The target was a secreted protein from Streptomyces.

Target sequence: MKNRDEVETVIKELREALARAGIILPSLGLDPVSYAHRTMPPLVELGRCNMDTARRLAKALGER

Starting minibinder sequence: SKSEEELSEEELELIEKLIKRIEKVLDKLIEKLVKKRAKKGKDTKLFKKFLKSEAKTQIKKIRSSLKKIGIELVDPELFIEAAKEYIINFAEQQ

Co-folded model of the target and the binder:
Amino acid sequence: MKNRDEVETVIKELREALARAGIILPSLGLDPVSYAHRTMPPLVELGRCNMDTARRLAKALGER
Amino acid sequence: SKSEEELSEEELELIEKLIKRIEKVLDKLIEKLVKKRAKKGKDTKLFKKFLKSEAKTQIKKIRSSLKKIGIELVDPELFIEAAKEYIINFAEQQ
Repeated sequence: MKNRDEVETVIKELREALARAGIILPSLGLDPVSYAHRTMPPLVELGRCNMDTARRLAKALGER
Repeated sequence: SKSEEELSEEELELIEKLIKRIEKVLDKLIEKLVKKRAKKGKDTKLFKKFLKSEAKTQIKKIRSSLKKIGIELVDPELFIEAAKEYIINFAEQQ
């Protein structure tokens, strides 16, 4: 049985952590194809974001 | 670039039938979300535009993915509910 509950929990945790850093990824969520597929591991969709958001994310992670 | 795999005409037809089903469900969902927003007295013009644009983007990704992996191992009811959940979550951030 696939870990659908686990991927939903991971998405929630990631969204909350990003929010604490003031970062909104509006397309963050589950990937519907992998979620509905019997055997594929469930994937997290991070989506596209603008350059300012990407720069804020990089700063929050400590990357140059 | 060329197609990475050849799908039967029958499988391509099944994929497109599922895509059309999802499109209909998402269109109805978007109309419901727009009505809810209007009842709250909020602007709906850009909201609807963003939802329709995001839905189109997701449909393109879904079609491409189904052509690569086929439709046999995909649960269509779970797929539709997952697509709806994605749009609901996207809408909540608008």

All structures and outcomes here were computed rather than measured, with each replacement judged by how a structure prediction model scored the interface.

## Leu73Glu

The first mutant carried Leu73Glu, in a binder loop where the leucine rested against the target's His37 and Arg38 and shared a backbone hydrogen bond with Arg38. It scored about level with the starting design, which remained the reference.

Glutamate kept the His37 contact and the backbone bond but stopped packing against Arg38. The binder's Glu72 and Val74 added hydrogen bonds to that arginine, and Val74 met the target's Ala36. The loop probably tolerated the change because much of its hold came from the backbone.

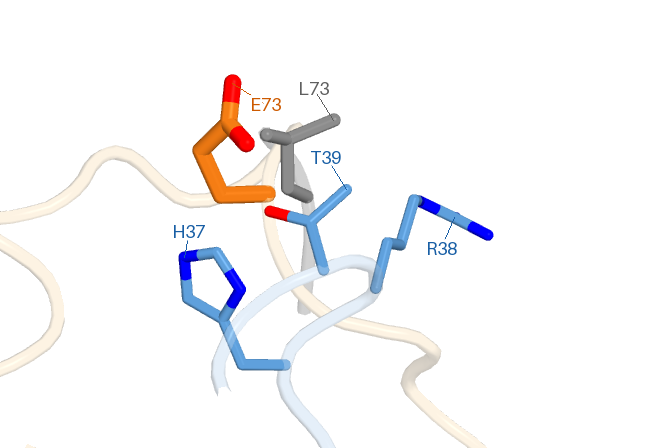
Leu73Glu is shown with the old side chain in gray, the new one in orange, and the target's His37, Arg38 and Thr39 in blue. Only one of the repeated predictions is pictured each time, with dashes for its possible hydrogen bonds; the discussion ignores those that don't recur across predictions.

## Ile69Phe

Ile69Phe placed an aromatic ring in the binder's second helix, where isoleucine only grazed the target's Val33, His37 and Met40. This mutant scored below the reference and was dropped. No reliable bound arrangement emerged, so contacts could not explain the result, though the ring may have been too large for the space.

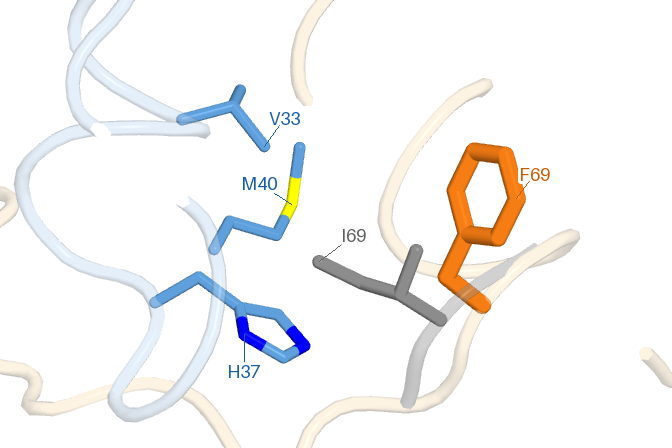
Ile69Phe is shown beside the target's Val33, His37 and Met40.

## Ala83Leu

In the binder's third helix, Ala83Leu enlarged a side chain that had just brushed the target's Pro32. The mutant was inferior by the score, and alanine stayed. The model could not place this binder with confidence, leaving crowding near Pro32 as only a possible cause.

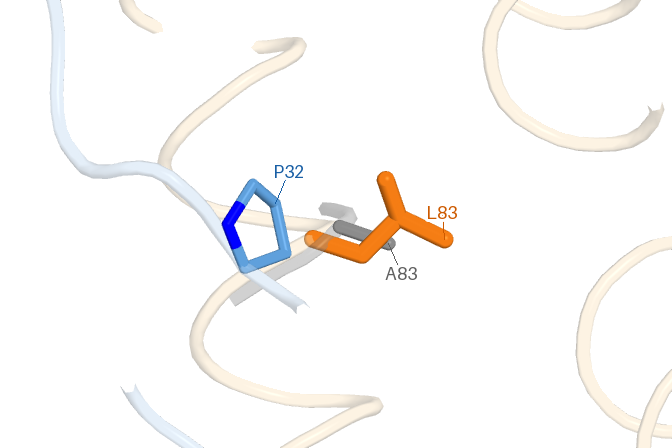
Ala83Leu appears next to the target's Pro32.

## Phe79Val

Phe79Val shrank a third-helix residue that lay across a nonpolar patch formed by the target's Pro32, Val33 and Ala36. It scored above the starting design and became the new reference.

Valine kept only the Ala36 contact, but the binder's second helix took up the rest: Ile62 packed against Pro32 and Val33, and Leu66 against Val33. The phenyl ring had probably been keeping these neighbors away from the patch. A large side chain can make good contacts of its own while blocking better ones.

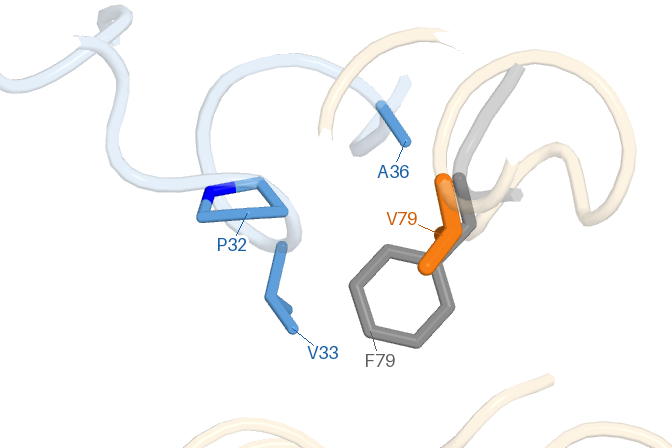
Phe79Val is shown with the target's Pro32, Val33 and Ala36.

## Leu66Ile

Leu66Ile moved the branch point of a second-helix side chain that now touched the target's Val33. The score fell below that of the reference, so leucine was retained.

Isoleucine still reached Val33, but the binder's Ile69 lost its contact there, and Val74 came away from the target's Ala36 and His37. Branching closer to the backbone may have disturbed the surrounding fit, even with size and hydrophobicity almost unchanged.

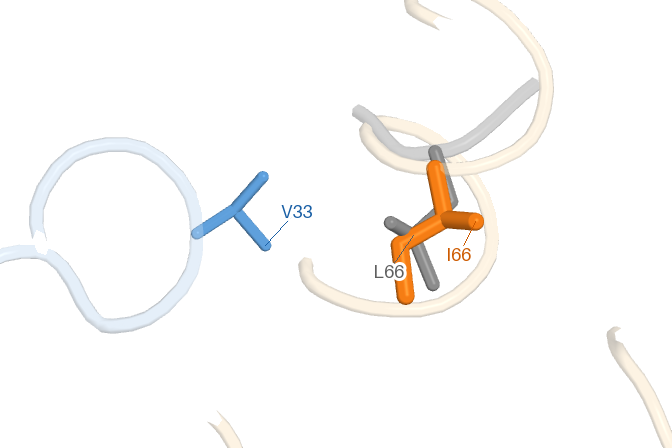
Leu66Ile is drawn beside the target's Val33.

## Lys32Ala

Lys32Ala removed a charge from the binder's first helix, at a position with no lasting target contact. The score was essentially unchanged, and the replacement was not kept. Alanine made no consistent contact either, as expected for a site outside the interface.

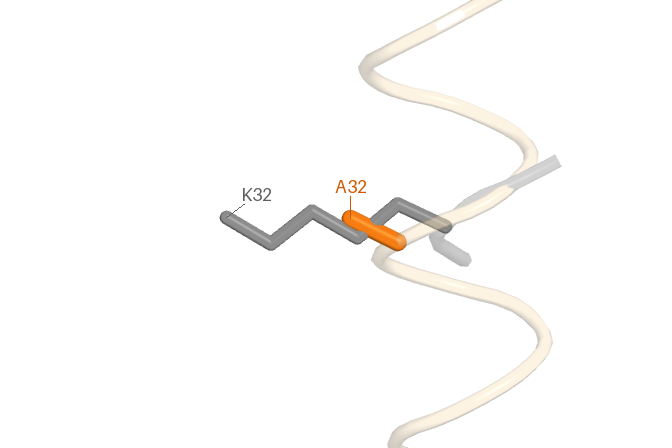
Lys32Ala is shown with no target residue near enough to draw.

## Asp75Glu

Asp75Glu lengthened an acidic residue in the binder's loop, whose backbone was hydrogen bonded to that of the target's Ala36. The mutant was comparable to the reference by the score, so aspartate stayed.

Glutamate preserved that bond, formed a salt bridge with the target's Arg4 and leaned against Arg38. Acid and arginine are natural partners, but the cost of shedding water and ordering a longer side chain may have canceled the benefit.

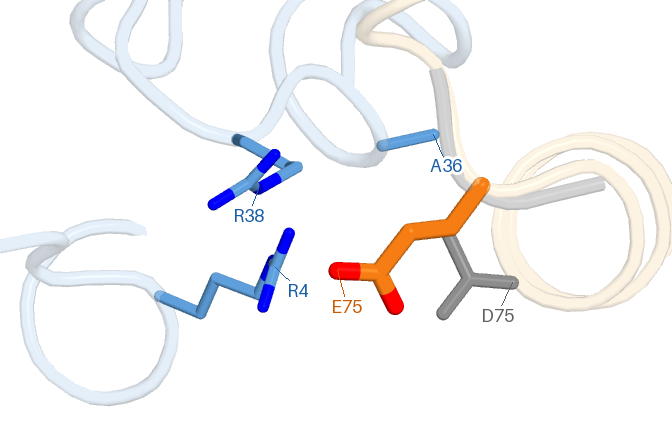
Asp75Glu appears with the target's Arg4, Ala36 and Arg38.

## Ala83Val

Ala83Val added two methyl groups to the third-helix alanine at the edge of the target's Pro32. Mutant and reference scored about alike, and the reference stood.

Valine packed against the proline with no evident reward. Together with the leucine result, this suggested room for a small side chain but perhaps no more, although leucine had been tested before Phe79Val was in place.

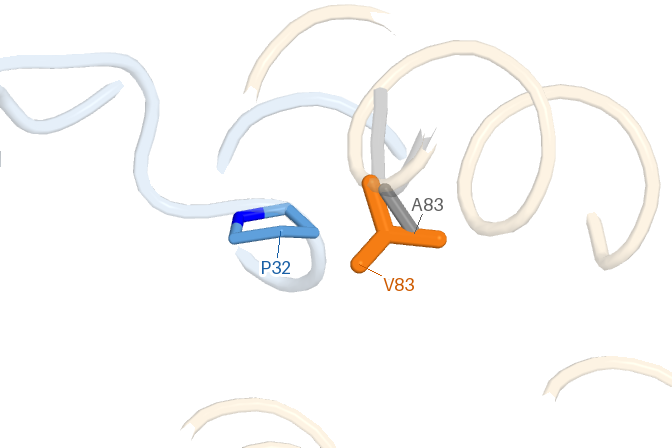
Ala83Val is drawn next to the target's Pro32.

## Lys61Asn

Lys61Asn put a shorter, neutral residue in the binder's second helix, where lysine formed a salt bridge with the target's Glu45. The score hardly moved, and lysine was retained.

Asparagine found no stable partner on the target, and the binder's Leu78 lost its contact with the target's Arg4. The salt bridge apparently contributed little to predicted binding.

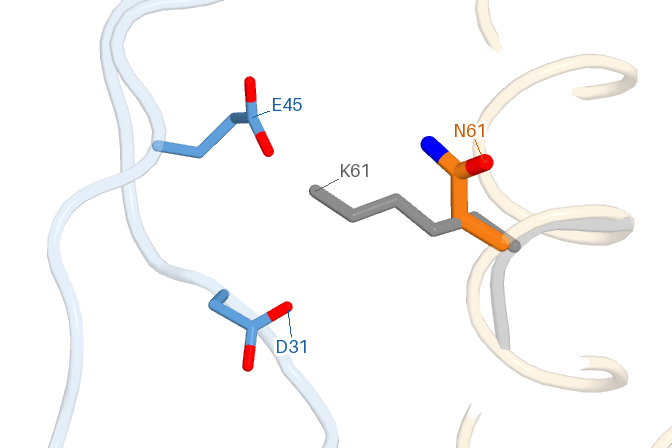
Lys61Asn is shown with the target's Asp31 and Glu45.

## Lys61Arg

Lys61Arg changed the same binder residue while preserving the positive charge that paired with the target's Glu45. It scored on a par with the reference and was set aside.

Arginine kept the salt bridge and also packed against Glu45, while the binder's Gln93 slipped off the target's Pro26. With lysine, asparagine and arginine all faring similarly, this position seemed permissive.

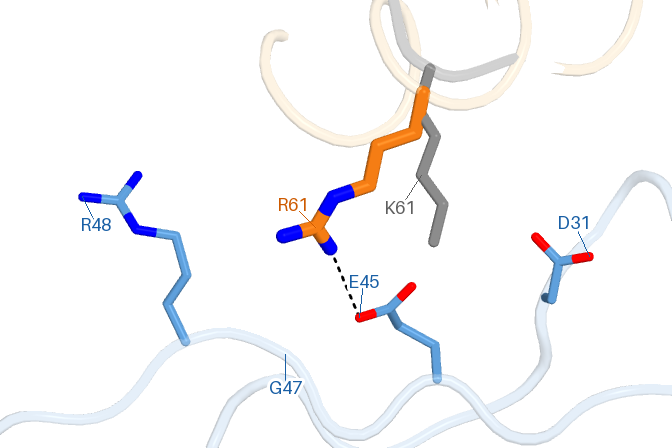
Lys61Arg appears with the target's Asp31, Glu45, Gly47 and Arg48.

## Gln93Ser

Near the end of the binder's third helix, Gln93Ser shortened a side chain that rested on the target's Pro26. It made no real difference to the score and was not carried forward. Serine touched Pro26 too, so this contact probably did not need glutamine's length or its amide group.

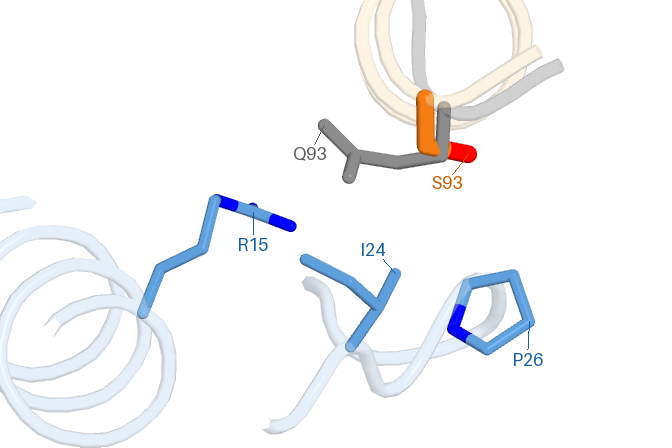
Gln93Ser is shown with the target's Arg15, Ile24 and Pro26.

## Tyr86Arg

Tyr86Arg exchanged a ring for a flexible, charged chain in the binder's third helix. The tyrosine had packed against the target's Ser27 and hydrogen bonded to its backbone. This mutant was superior by the score and became the reference, with Phe79Val still in place.

Arginine bonded to the target's backbone at Ser27, Gly29 and Leu30, and lay against Gly29, Leu30 and Glu45. Its several hydrogen bond donors suit exposed backbone carbonyls, although simply removing the rigid ring could also have explained the gain.

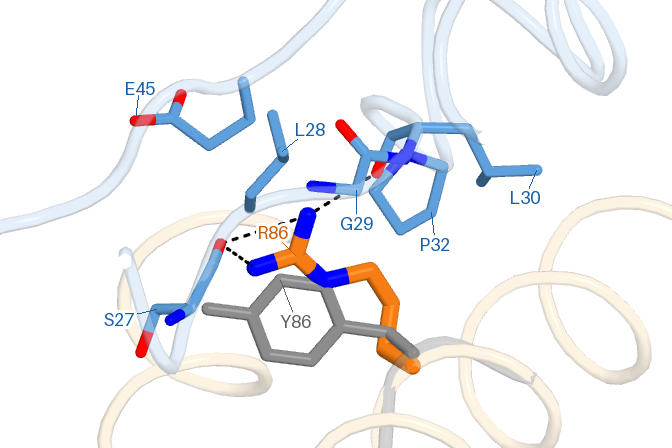
Tyr86Arg is drawn with the target's Ser27 through Leu30, Pro32 and Glu45.

## Lys32Ala alongside Arg86

Lys32Ala was tried again in the updated reference, where this first-helix lysine still had no regular contact with the target. Once more the score held about steady, and lysine stayed. Alanine likewise remained out of contact, supporting the view that this binder position had little role in recognition.

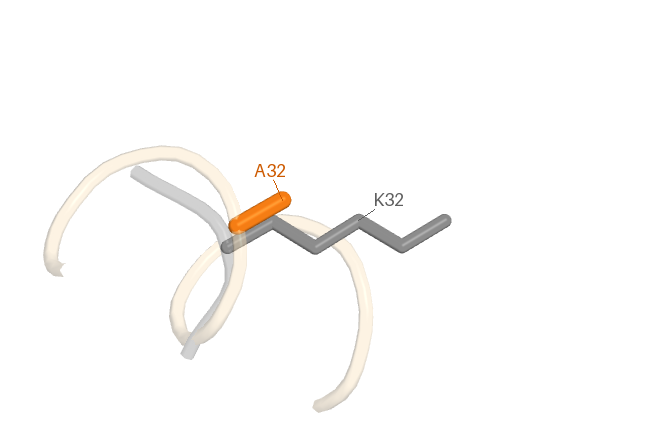
Lys32Ala appears without target residues, none being close enough to include.

## Arg86Ile

Arg86Ile put a nonpolar side chain in place of the binder arginine that bonded to the target's backbone at Ser27, Gly29 and Leu30. The mutant roughly matched the reference by the score, and arginine was kept.

Isoleucine made none of those bonds and packed against the target's Pro32 instead. That contact may have compensated for their loss, or arginine's advantage may have come largely from the absence of the tyrosine ring.

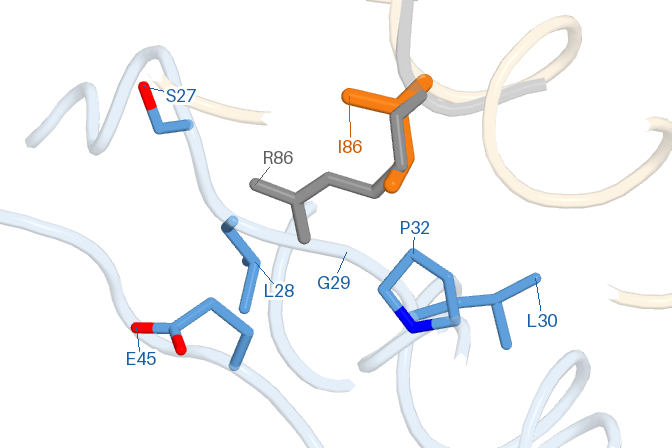
Arg86Ile is shown with the target's Ser27 through Leu30, Pro32 and Glu45.

## Arg86Asn

Arg86Asn introduced a short, neutral amide where the binder's arginine had reached the target's Ser27, Gly29, Leu30 and Glu45. It scored far above the reference and took its place.

Asparagine packed against Leu30 and hydrogen bonded to its backbone. The binder's Ala82 and Glu85 now also met Leu30, and Leu78 reached the target's Tyr35, although Ile62 lost touch with the target's Val33. A compact polar residue probably let the third helix settle closer while still satisfying the target's backbone. Tyrosine and arginine offered hydrogen bonds with more bulk, whereas isoleucine was compact but had no side-chain donor.

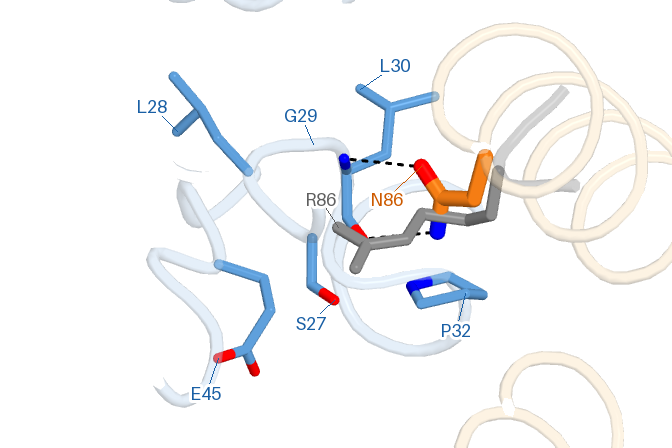
Arg86Asn appears with the target's Ser27 through Leu30, Pro32 and Glu45.

## Ile69Pro

Ile69Pro altered the binder's second helix at a residue that by now packed against the target's Val33. By the score it was inferior to the reference, and it was discarded.

Proline made no persistent target contact, and the adjoining loop rearranged. The binder's Leu73 left the target's His37 and Arg38 for Ala36, Glu72 took over the backbone bond to Arg38, and Ile71 moved onto Val33. Proline restricts the backbone and lacks an amide hydrogen, so it likely distorted the helix and shifted the loop out of register.

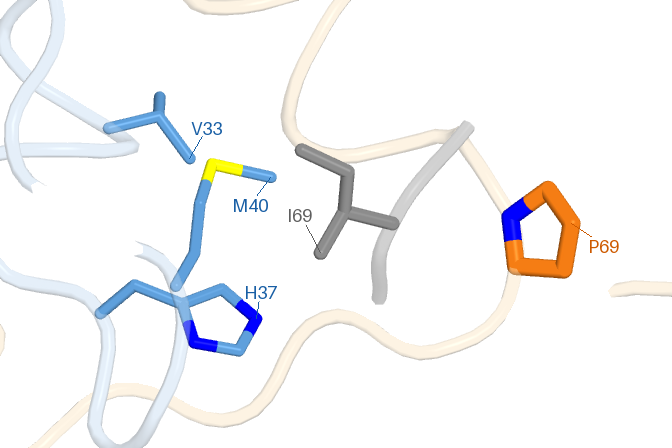
Ile69Pro is shown beside the target's Val33, His37 and Met40.

## The resulting design

The best design overall was the Arg86Asn mutant, which differed from the start by Phe79Val and Tyr86Asn. It scored far above the starting design, and its interface was predicted with confidence.

Final sequence: SKSEEELSEEELELIEKLIKRIEKVLDKLIEKLVKKRAKKGKDTKLFKKFLKSEAKTQIKKIRSSLKKIGIELVDPELVIEAAKENIINFAEQQ

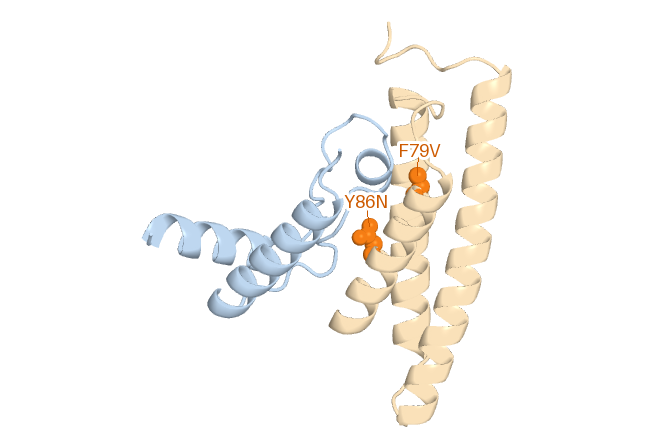
The whole final complex is shown with the target in pale blue, the binder in pale orange, and the side chains from Phe79Val and Tyr86Asn as orange spheres.

The predictions favored a binder that covered the target's Pro32, Val33 and Ala36 with modestly sized nonpolar side chains: Ile62, Leu66 and Ile69 from the second helix, and Val79 and Ala82 from the third. At binder position 86 they preferred a short amide that could bond to the backbone of the target's Leu30. Between the helices, binder residues 73 and 75 held the target's Arg38 and Ala36 through backbone hydrogen bonds, and each tolerated glutamate.

Adding or removing a salt bridge made little predicted difference. The things to avoid were the aromatic residues tried at binder positions 69, 79 and 86, proline at 69, isoleucine at 66 and, at least alongside Phe79, leucine at 83.